The target is a DUF7710 domain-containing protein from Deinococcus.

Target sequence: MNEVWIFHAEQAQLASGVFSTREQAEAWIRRHGLTGLLTSYPLDEGLYDWAVTHSPFRPKRSEHTTPTFIGRFTSAYRPHEHYRDGRPV

Starting minibinder sequence: GEILSREELVDRFRRVLDEIPADFKRAFESDEDSEEAYRAARRRFARFFELVRENGYEVVGLKKPTEDEIEDLLHGPGAHQRPSRYFDSVVRRR

Predicted structure:
């Protein structure tokens, strides 16, 4: 297993579900009629480090290598799916 | 022009936000420069902003996005994670 699927409700600041497969996450989202974002995260690798190695992202400004930027980093290059009322949109 | 609800405009914005990284990823995987991806992103925003203006909104952010602004949409806790919130930050109901 090299990835996990993490759900963030549209109005929530923090994740509310972590799943080993997209199918398990999707079933849970559907069962509860949830609205939010499901995103694939690399297992045991930070998103910033993943992006520098496996995506078009490159640090170009000094802020890009600060702890604040790295700690807040997410990537639109990760597989993701938006849900509304339990269904993909 | 089209007559769209706020929800439909947010869905259009979300699609723009998903199309931009796809263009950059395609160039990256083909070992090509990103110049066309930046131009495409600017065209996508221009068309989207025309649509929102036709639907009673004014544009208050990203009118003519720089390369840095386009790239900043792709990382961090921003547009791709919260398209509805980000939509509200770049447009305003007239």
């Amino acid at each position: 297993m090299n990835e996990v699927w993490i759900f963030h409700a549209e109005q929530a600041q923090l994740a509310s579900g972590v799943f080993s497969t997209r199918e398990q996450a999707e079933a849970w989202i559907r069962r509860h009629g949830l609205t939010g974002l499901l995103t694939s995260y690399p297992l045991d690798e930070g998103l910033y480090d993943w992006a520098v190695t496996h995506s078009p992202f490159r640090p170009k400004r000094s802020e890009h290598t600060t702890p604040t930027f790295i700690g807040r980093f997410t990537s639109a290059y990760r597989p993701h799916e938006h849900y509304r009322d339990g269904r993909p949109v | 022009g089209e007559i769209l609800s706020r929800e439909e405009l947010v869905d259009r914005f979300r699609r723009v936000l998903d199309e931009i990284p796809a263009d950059f990823k395609r160039a990256f995987e083909s070992d090509e420069d990103s110049e066309e991806a930046y131009r495409a992103a600017r065209r996508r925003f221009a068309r989207f902003f025309e649509l929102v203006r036709e639907n009673g909104y004014e544009v208050v952010g990203l009118k003519k996005p720089t390369e840095d602004e386009i790239e900043d949409l792709l990382h961090g806790p921003g547009a791709h994670q919260r398209p509805s919130r980000y939509f509200d930050s770049v447009v305003r109901r007239r």

All structures, and every judgment of whether a mutation helps, harms or preserves binding, are computed rather than measured.

## Trial 1: F28H+H75T

Relative to the starting design, F28H+H75T leaves the predicted association with the target essentially unchanged. Histidine at binder position 28 still rests against target S55 and P56, and threonine at 75 still reaches target F57 and F73, which may explain the tolerance. The starting design remains the parent sequence, which is replaced only when a trial improves on it.

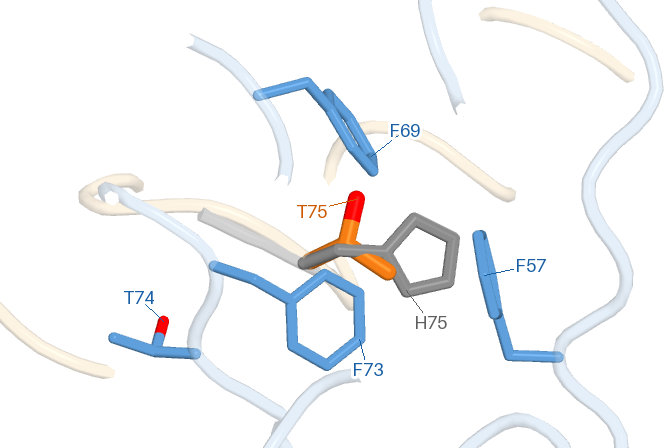
H75T beside target F57 and F73, with the old side chain gray, the new one orange and target residues blue. The close-ups each come from a single predicted structure, whose polar contacts are dashed; the text goes by what most predictions agree on, which may be fewer bonds.

## Trial 2: H75Y+Q81A

With H75Y+Q81A introduced, the predicted affinity falls. The tyrosine adds hydrogen bonds to target Y77 and the F57 backbone, but alanine in the binder's loop gives up the glutamine's hydrogen bond to target T74 and only grazes L37. Either that loss or the tyrosine's bulk may outweigh the new bonds.

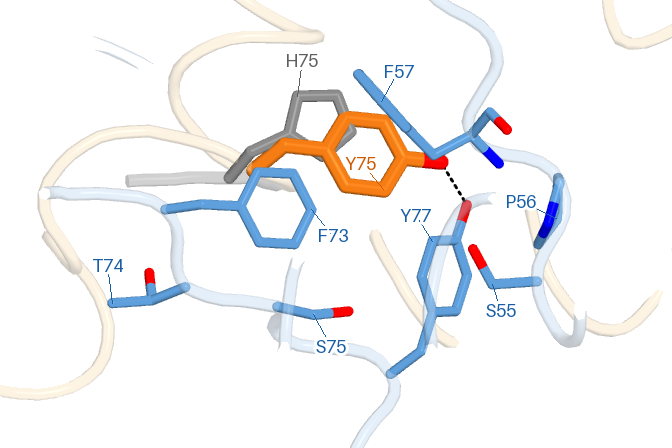
H75Y among target F57, F73 and Y77.

## Trial 3: H80Y+R82D

For H80Y+R82D, the computed verdict on binding is favorable. Loop position 80 leaves target T74 and S75 to lie against target A76 and H80. The aspartate hydrogen-bonds to the target backbone at Q11, where arginine used A12, despite the nearby like charge of target E10. Binder H75 also gains a backbone bond to target T74, suggesting that the region settles more snugly. Both mutations are carried forward.

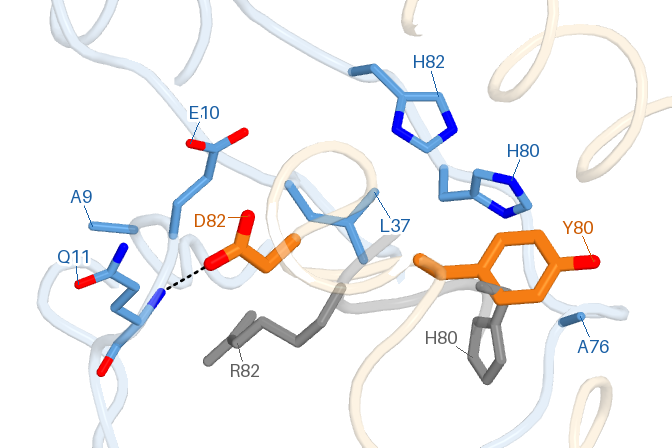
H80Y+R82D near target E10, Q11, A76 and H80.

## Trial 4: Y80H+D82K

Applied to the new parent sequence, Y80H+D82K yields a binder predicted to be looser. Histidine returns to target T74, S75 and A76, and lysine bonds to the target A12 backbone as arginine did. Binder Q81 loses target H8 and A9. This near reversion supports the tyrosine and aspartate pair without separating their contributions.

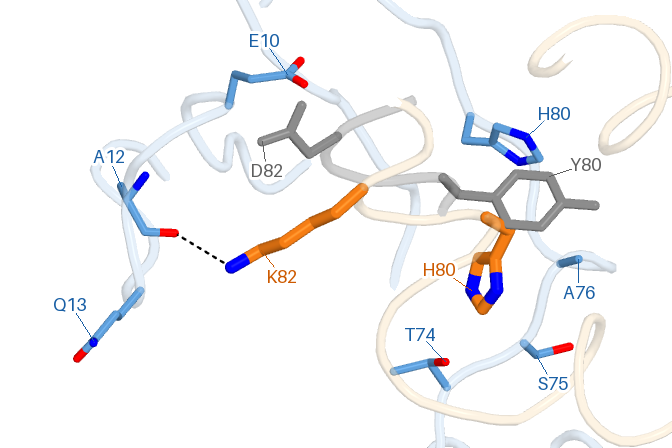
Y80H+D82K near target A12, T74, S75 and A76.

## Trial 5: D68Q+Q81Y

The variant D68Q+Q81Y is computed to destabilize binding. A salt bridge to target R61 becomes a hydrogen bond from neutral glutamine, while position 81 trades bonds to the target backbone at A9 and A12 for contact with L37 and T74. Either polar loss could be responsible.

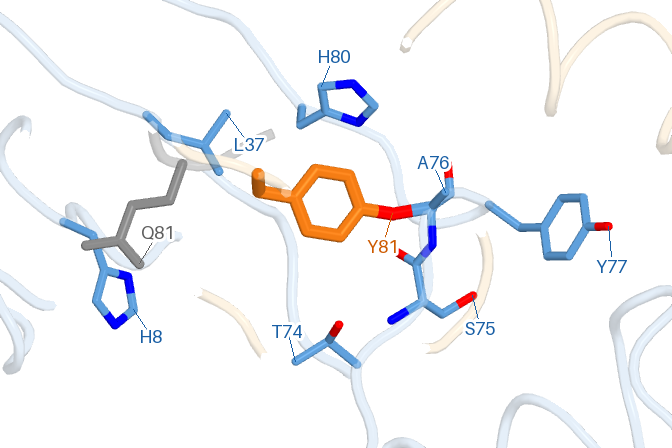
Q81Y beside target H8, L37 and T74.

## Trial 6: R14E+Y80F

Relative to the parent sequence, R14E+Y80F weakens the modelled association. Glutamate forms a salt bridge with target R84 but abandons the arginine's contact with target H82 and V89. Phenylalanine keeps the tyrosine's partners, so the cost may lie in the lost arginine packing or the missing hydroxyl.

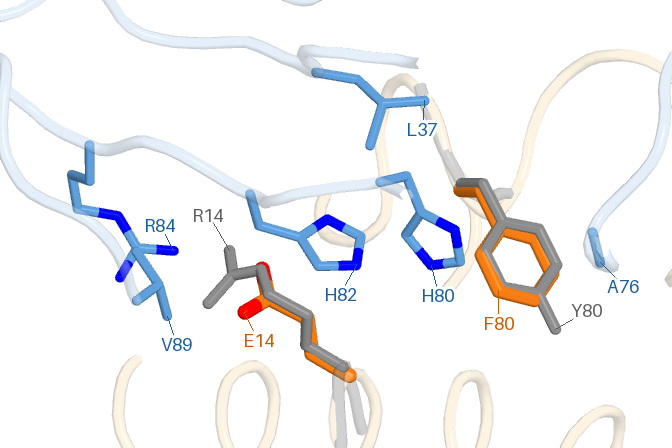
R14E+Y80F with target A76, H80, H82, R84 and V89.

## Trial 7: P21W+Y38W+D68W

With P21W+Y38W+D68W introduced, the predicted affinity falls sharply. In the parent sequence, P21 sits against target A76 and Y77, Y38 hydrogen-bonds to target K60, and D68 pairs with target R61. The variant cannot be placed reliably on the target, so crowding by the tryptophans is only a conjecture.

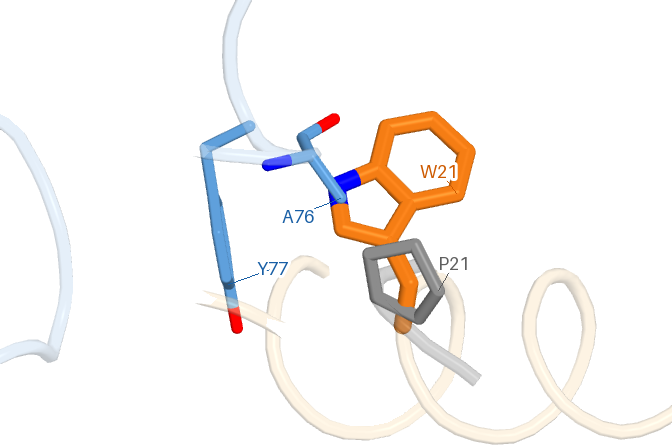
P21W with target A76 and Y77.

## Trial 8: D68E+H75L+Q81L

For D68E+H75L+Q81L, the computed verdict is strongly unfavorable. Glutamate preserves the salt bridge to target R61. Leucine at 75, however, meets target F57 and F69 while losing F73, T74, S75 and Y77, and leucine at 81 cannot make the glutamine's side-chain hydrogen bonds. The leucines are thus the likelier cause.

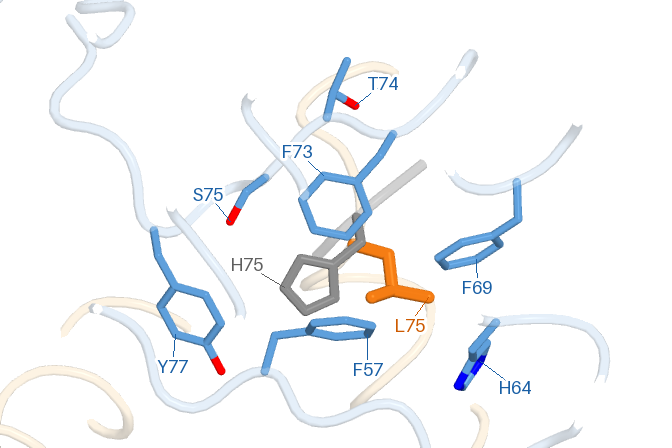
H75L among target F57, F69, F73 and T74.

## Trial 9: F24V+F28E

F24V+F28E yields a binder predicted to be much looser. Valine still touches target P56 and Y77, but glutamate retains only P56 of the target's H54, S55 and P56 patch. A carboxylate is probably a poor substitute for a broad ring here, although the smaller valine may also contribute.

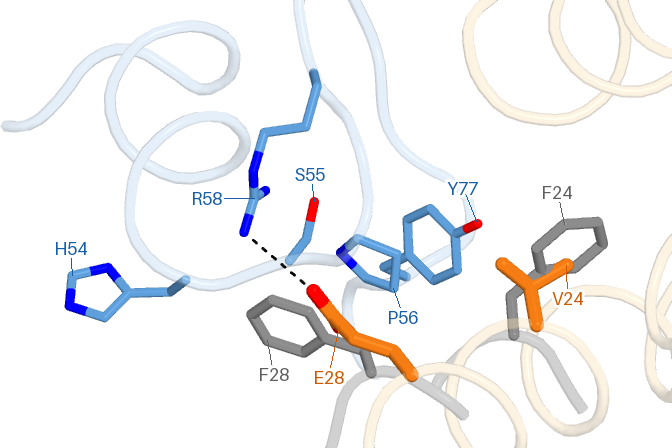
F24V+F28E against target H54, S55, P56 and Y77.

## Trial 10: E7D+G76Q+Q81V

The variant E7D+G76Q+Q81V is neutral for predicted binding. Position 7 loses a marginal contact with target R84, and position 76 its backbone hydrogen bond to target T74. Valine at 81 lies against target H8 and L37, suggesting that the glutamine's hydrogen bonds can be spared or offset. The parent sequence is retained.

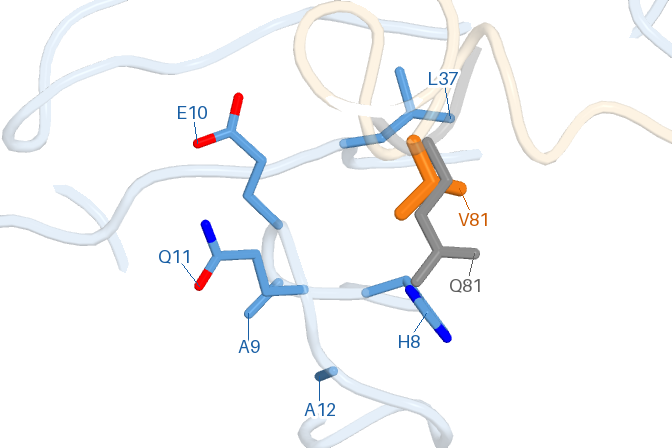
Q81V near target H8, A9, A12 and L37.

## Trial 11: F28L+Y38M

Compared with the parent sequence, F28L+Y38M greatly weakens the predicted association. Leucine reaches target P56 but not H54 or S55, and methionine loses the hydrogen bond to target K60. The resemblance to F28E suggests that position 28 needs a ring's shape as well as hydrophobicity, though neither mutation is tested alone.

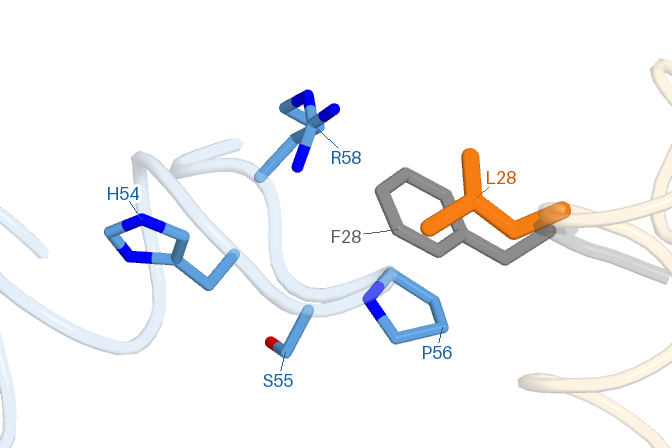
F28L against target H54, S55 and P56.

## Trial 12: D18S+F28H

With D18S+F28H introduced, the computed affinity drops. Serine loses the aspartate's hydrogen bond to target H80, and histidine covers target S55 and P56 but not H54. F28H is tolerated in trial 1, which points toward D18S, although that earlier parent has no H54 contact to lose.

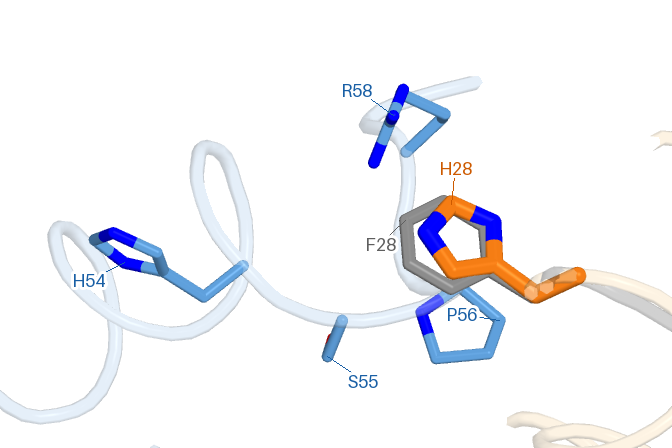
F28H against target H54, S55 and P56.

## Trial 13: P21M+R85S

For P21M+R85S, the predicted effect on binding is unfavorable. Methionine keeps the proline's partners, target A76 and Y77, and serine gives up only a glancing contact with target Q11. These local contacts do not explain the decline.

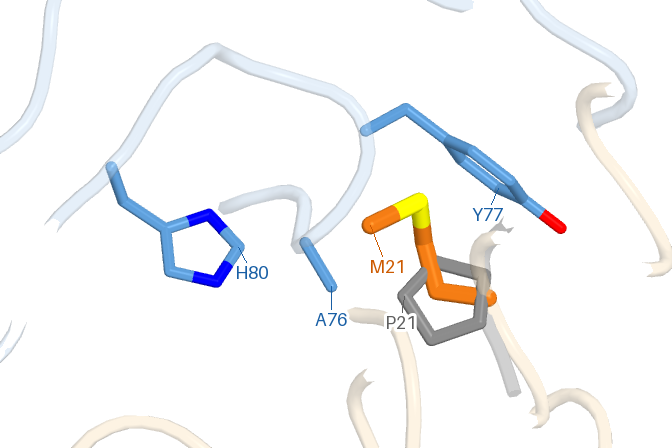
P21M beside target A76, Y77 and H80.

## Trial 14: R12E+K25L+F49R

R12E+K25L+F49R yields a binder predicted to be tighter. Where lysine touches only target Y77, leucine spans P56 and Y77, a largely nonpolar surface suited to an uncharged side chain. Binder positions 12 and 49 have no persistent target contact before or after. Leucine is therefore the most plausible contributor, but indirect effects of the others cannot be excluded. All three enter the parent sequence.

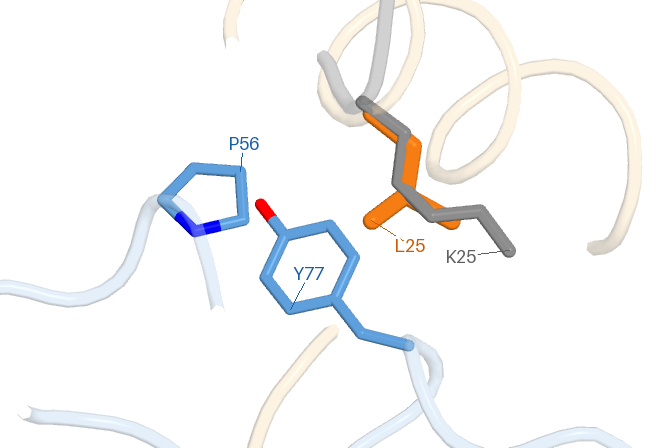
K25L against target P56 and Y77.

## Trial 15: D18S+F28H

On the updated parent sequence, D18S+F28H is again computed to destabilize binding. Serine now forfeits hydrogen bonds to target H80 and H82, and histidine again misses target H54. The newly adopted mutations evidently do not compensate for this pair.

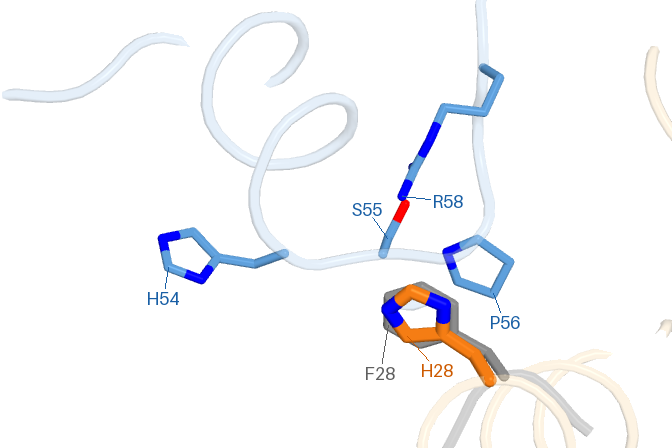
F28H near target H54, S55, P56 and R58.

## Trial 16: E7N+P21A+Y38L

Relative to the parent sequence, E7N+P21A+Y38L weakens the modelled association. Asparagine touches target R84 without the glutamate's salt bridge, alanine still meets target A76 and Y77, and position 38 loses a faint contact with target K60. The lost charge may matter, as may the proline ring, since every variant replacing binder P21 fares worse.

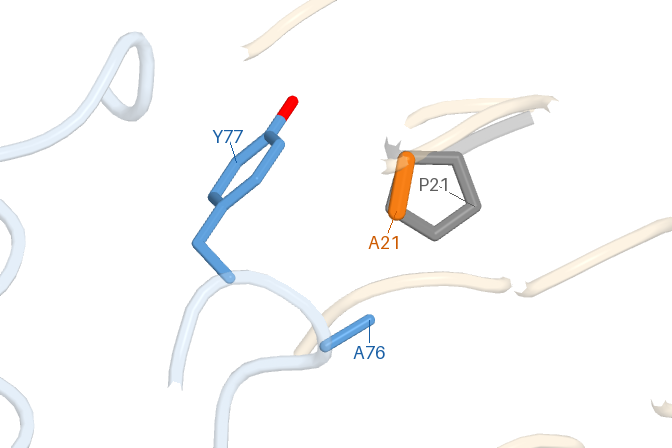
P21A beside target A76 and Y77.

## Trial 17: D18E+F24Y+D68E

With D18E+F24Y+D68E introduced, the predicted affinity holds steady. Binder E18 keeps the hydrogen bonds to target H80 and H82, Y24 stays against target Y77, and E68 maintains the salt bridge to target R61. Conserving the chemistry appears sufficient, and the parent sequence is retained.

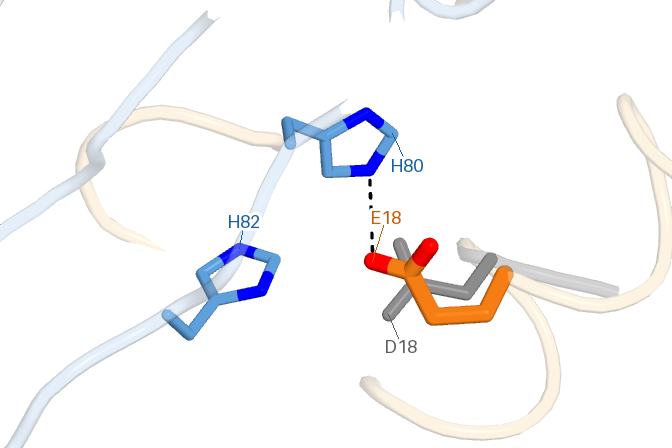
D18E with target H80 and H82.

## The final design

The best design, from trial 14, carries R12E+K25L+F49R+H80Y+R82D. It is predicted to bind far better than the starting design, and its interface is modelled with confidence.

Final sequence: GEILSREELVDEFRRVLDEIPADFLRAFESDEDSEEAYRAARRRFARFRELVRENGYEVVGLKKPTEDEIEDLLHGPGAYQDPSRYFDSVVRRR

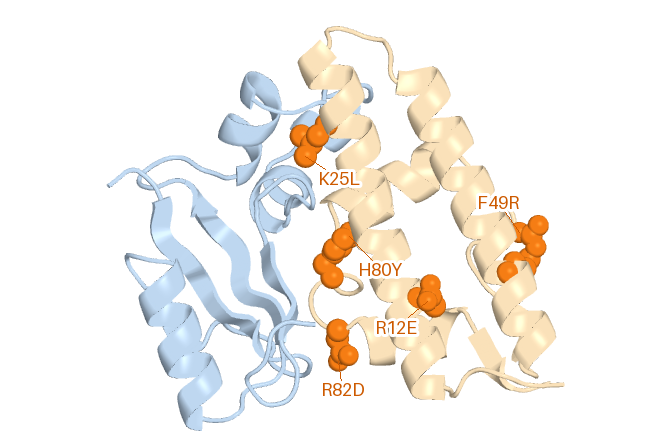
The final complex, with the target pale blue, the binder pale orange and side chains that differ from the start as orange spheres.

Because every trial combines mutations, preferences at single positions are inferences. Along the binder's first helix, the predictions favor a nonpolar face over target H54 to P56, A76 and Y77: proline at 21, an aromatic residue at 24, leucine at 25 and phenylalanine at 28. Around this face they favor acids at 7 and 11 for target R84, at 18 for target H80 and H82, and at 68 for target R61, with arginine kept at 14.

Binder residues 74 to 76 hydrogen-bond through their backbone to target T74 and A76. Histidine suits position 75, and threonine is tolerated there in the starting design. In the adjoining loop, the predictions favor tyrosine at 80 together with aspartate at 82, and glutamine or possibly valine at 81.

The combinations predicted to weaken binding suggest what to avoid: nonaromatic residues at 28, leucine or tyrosine at 75, loss of the acid at 18 or 68, histidine at 80 paired with a basic residue at 82, and tryptophans placed together at 21, 38 and 68.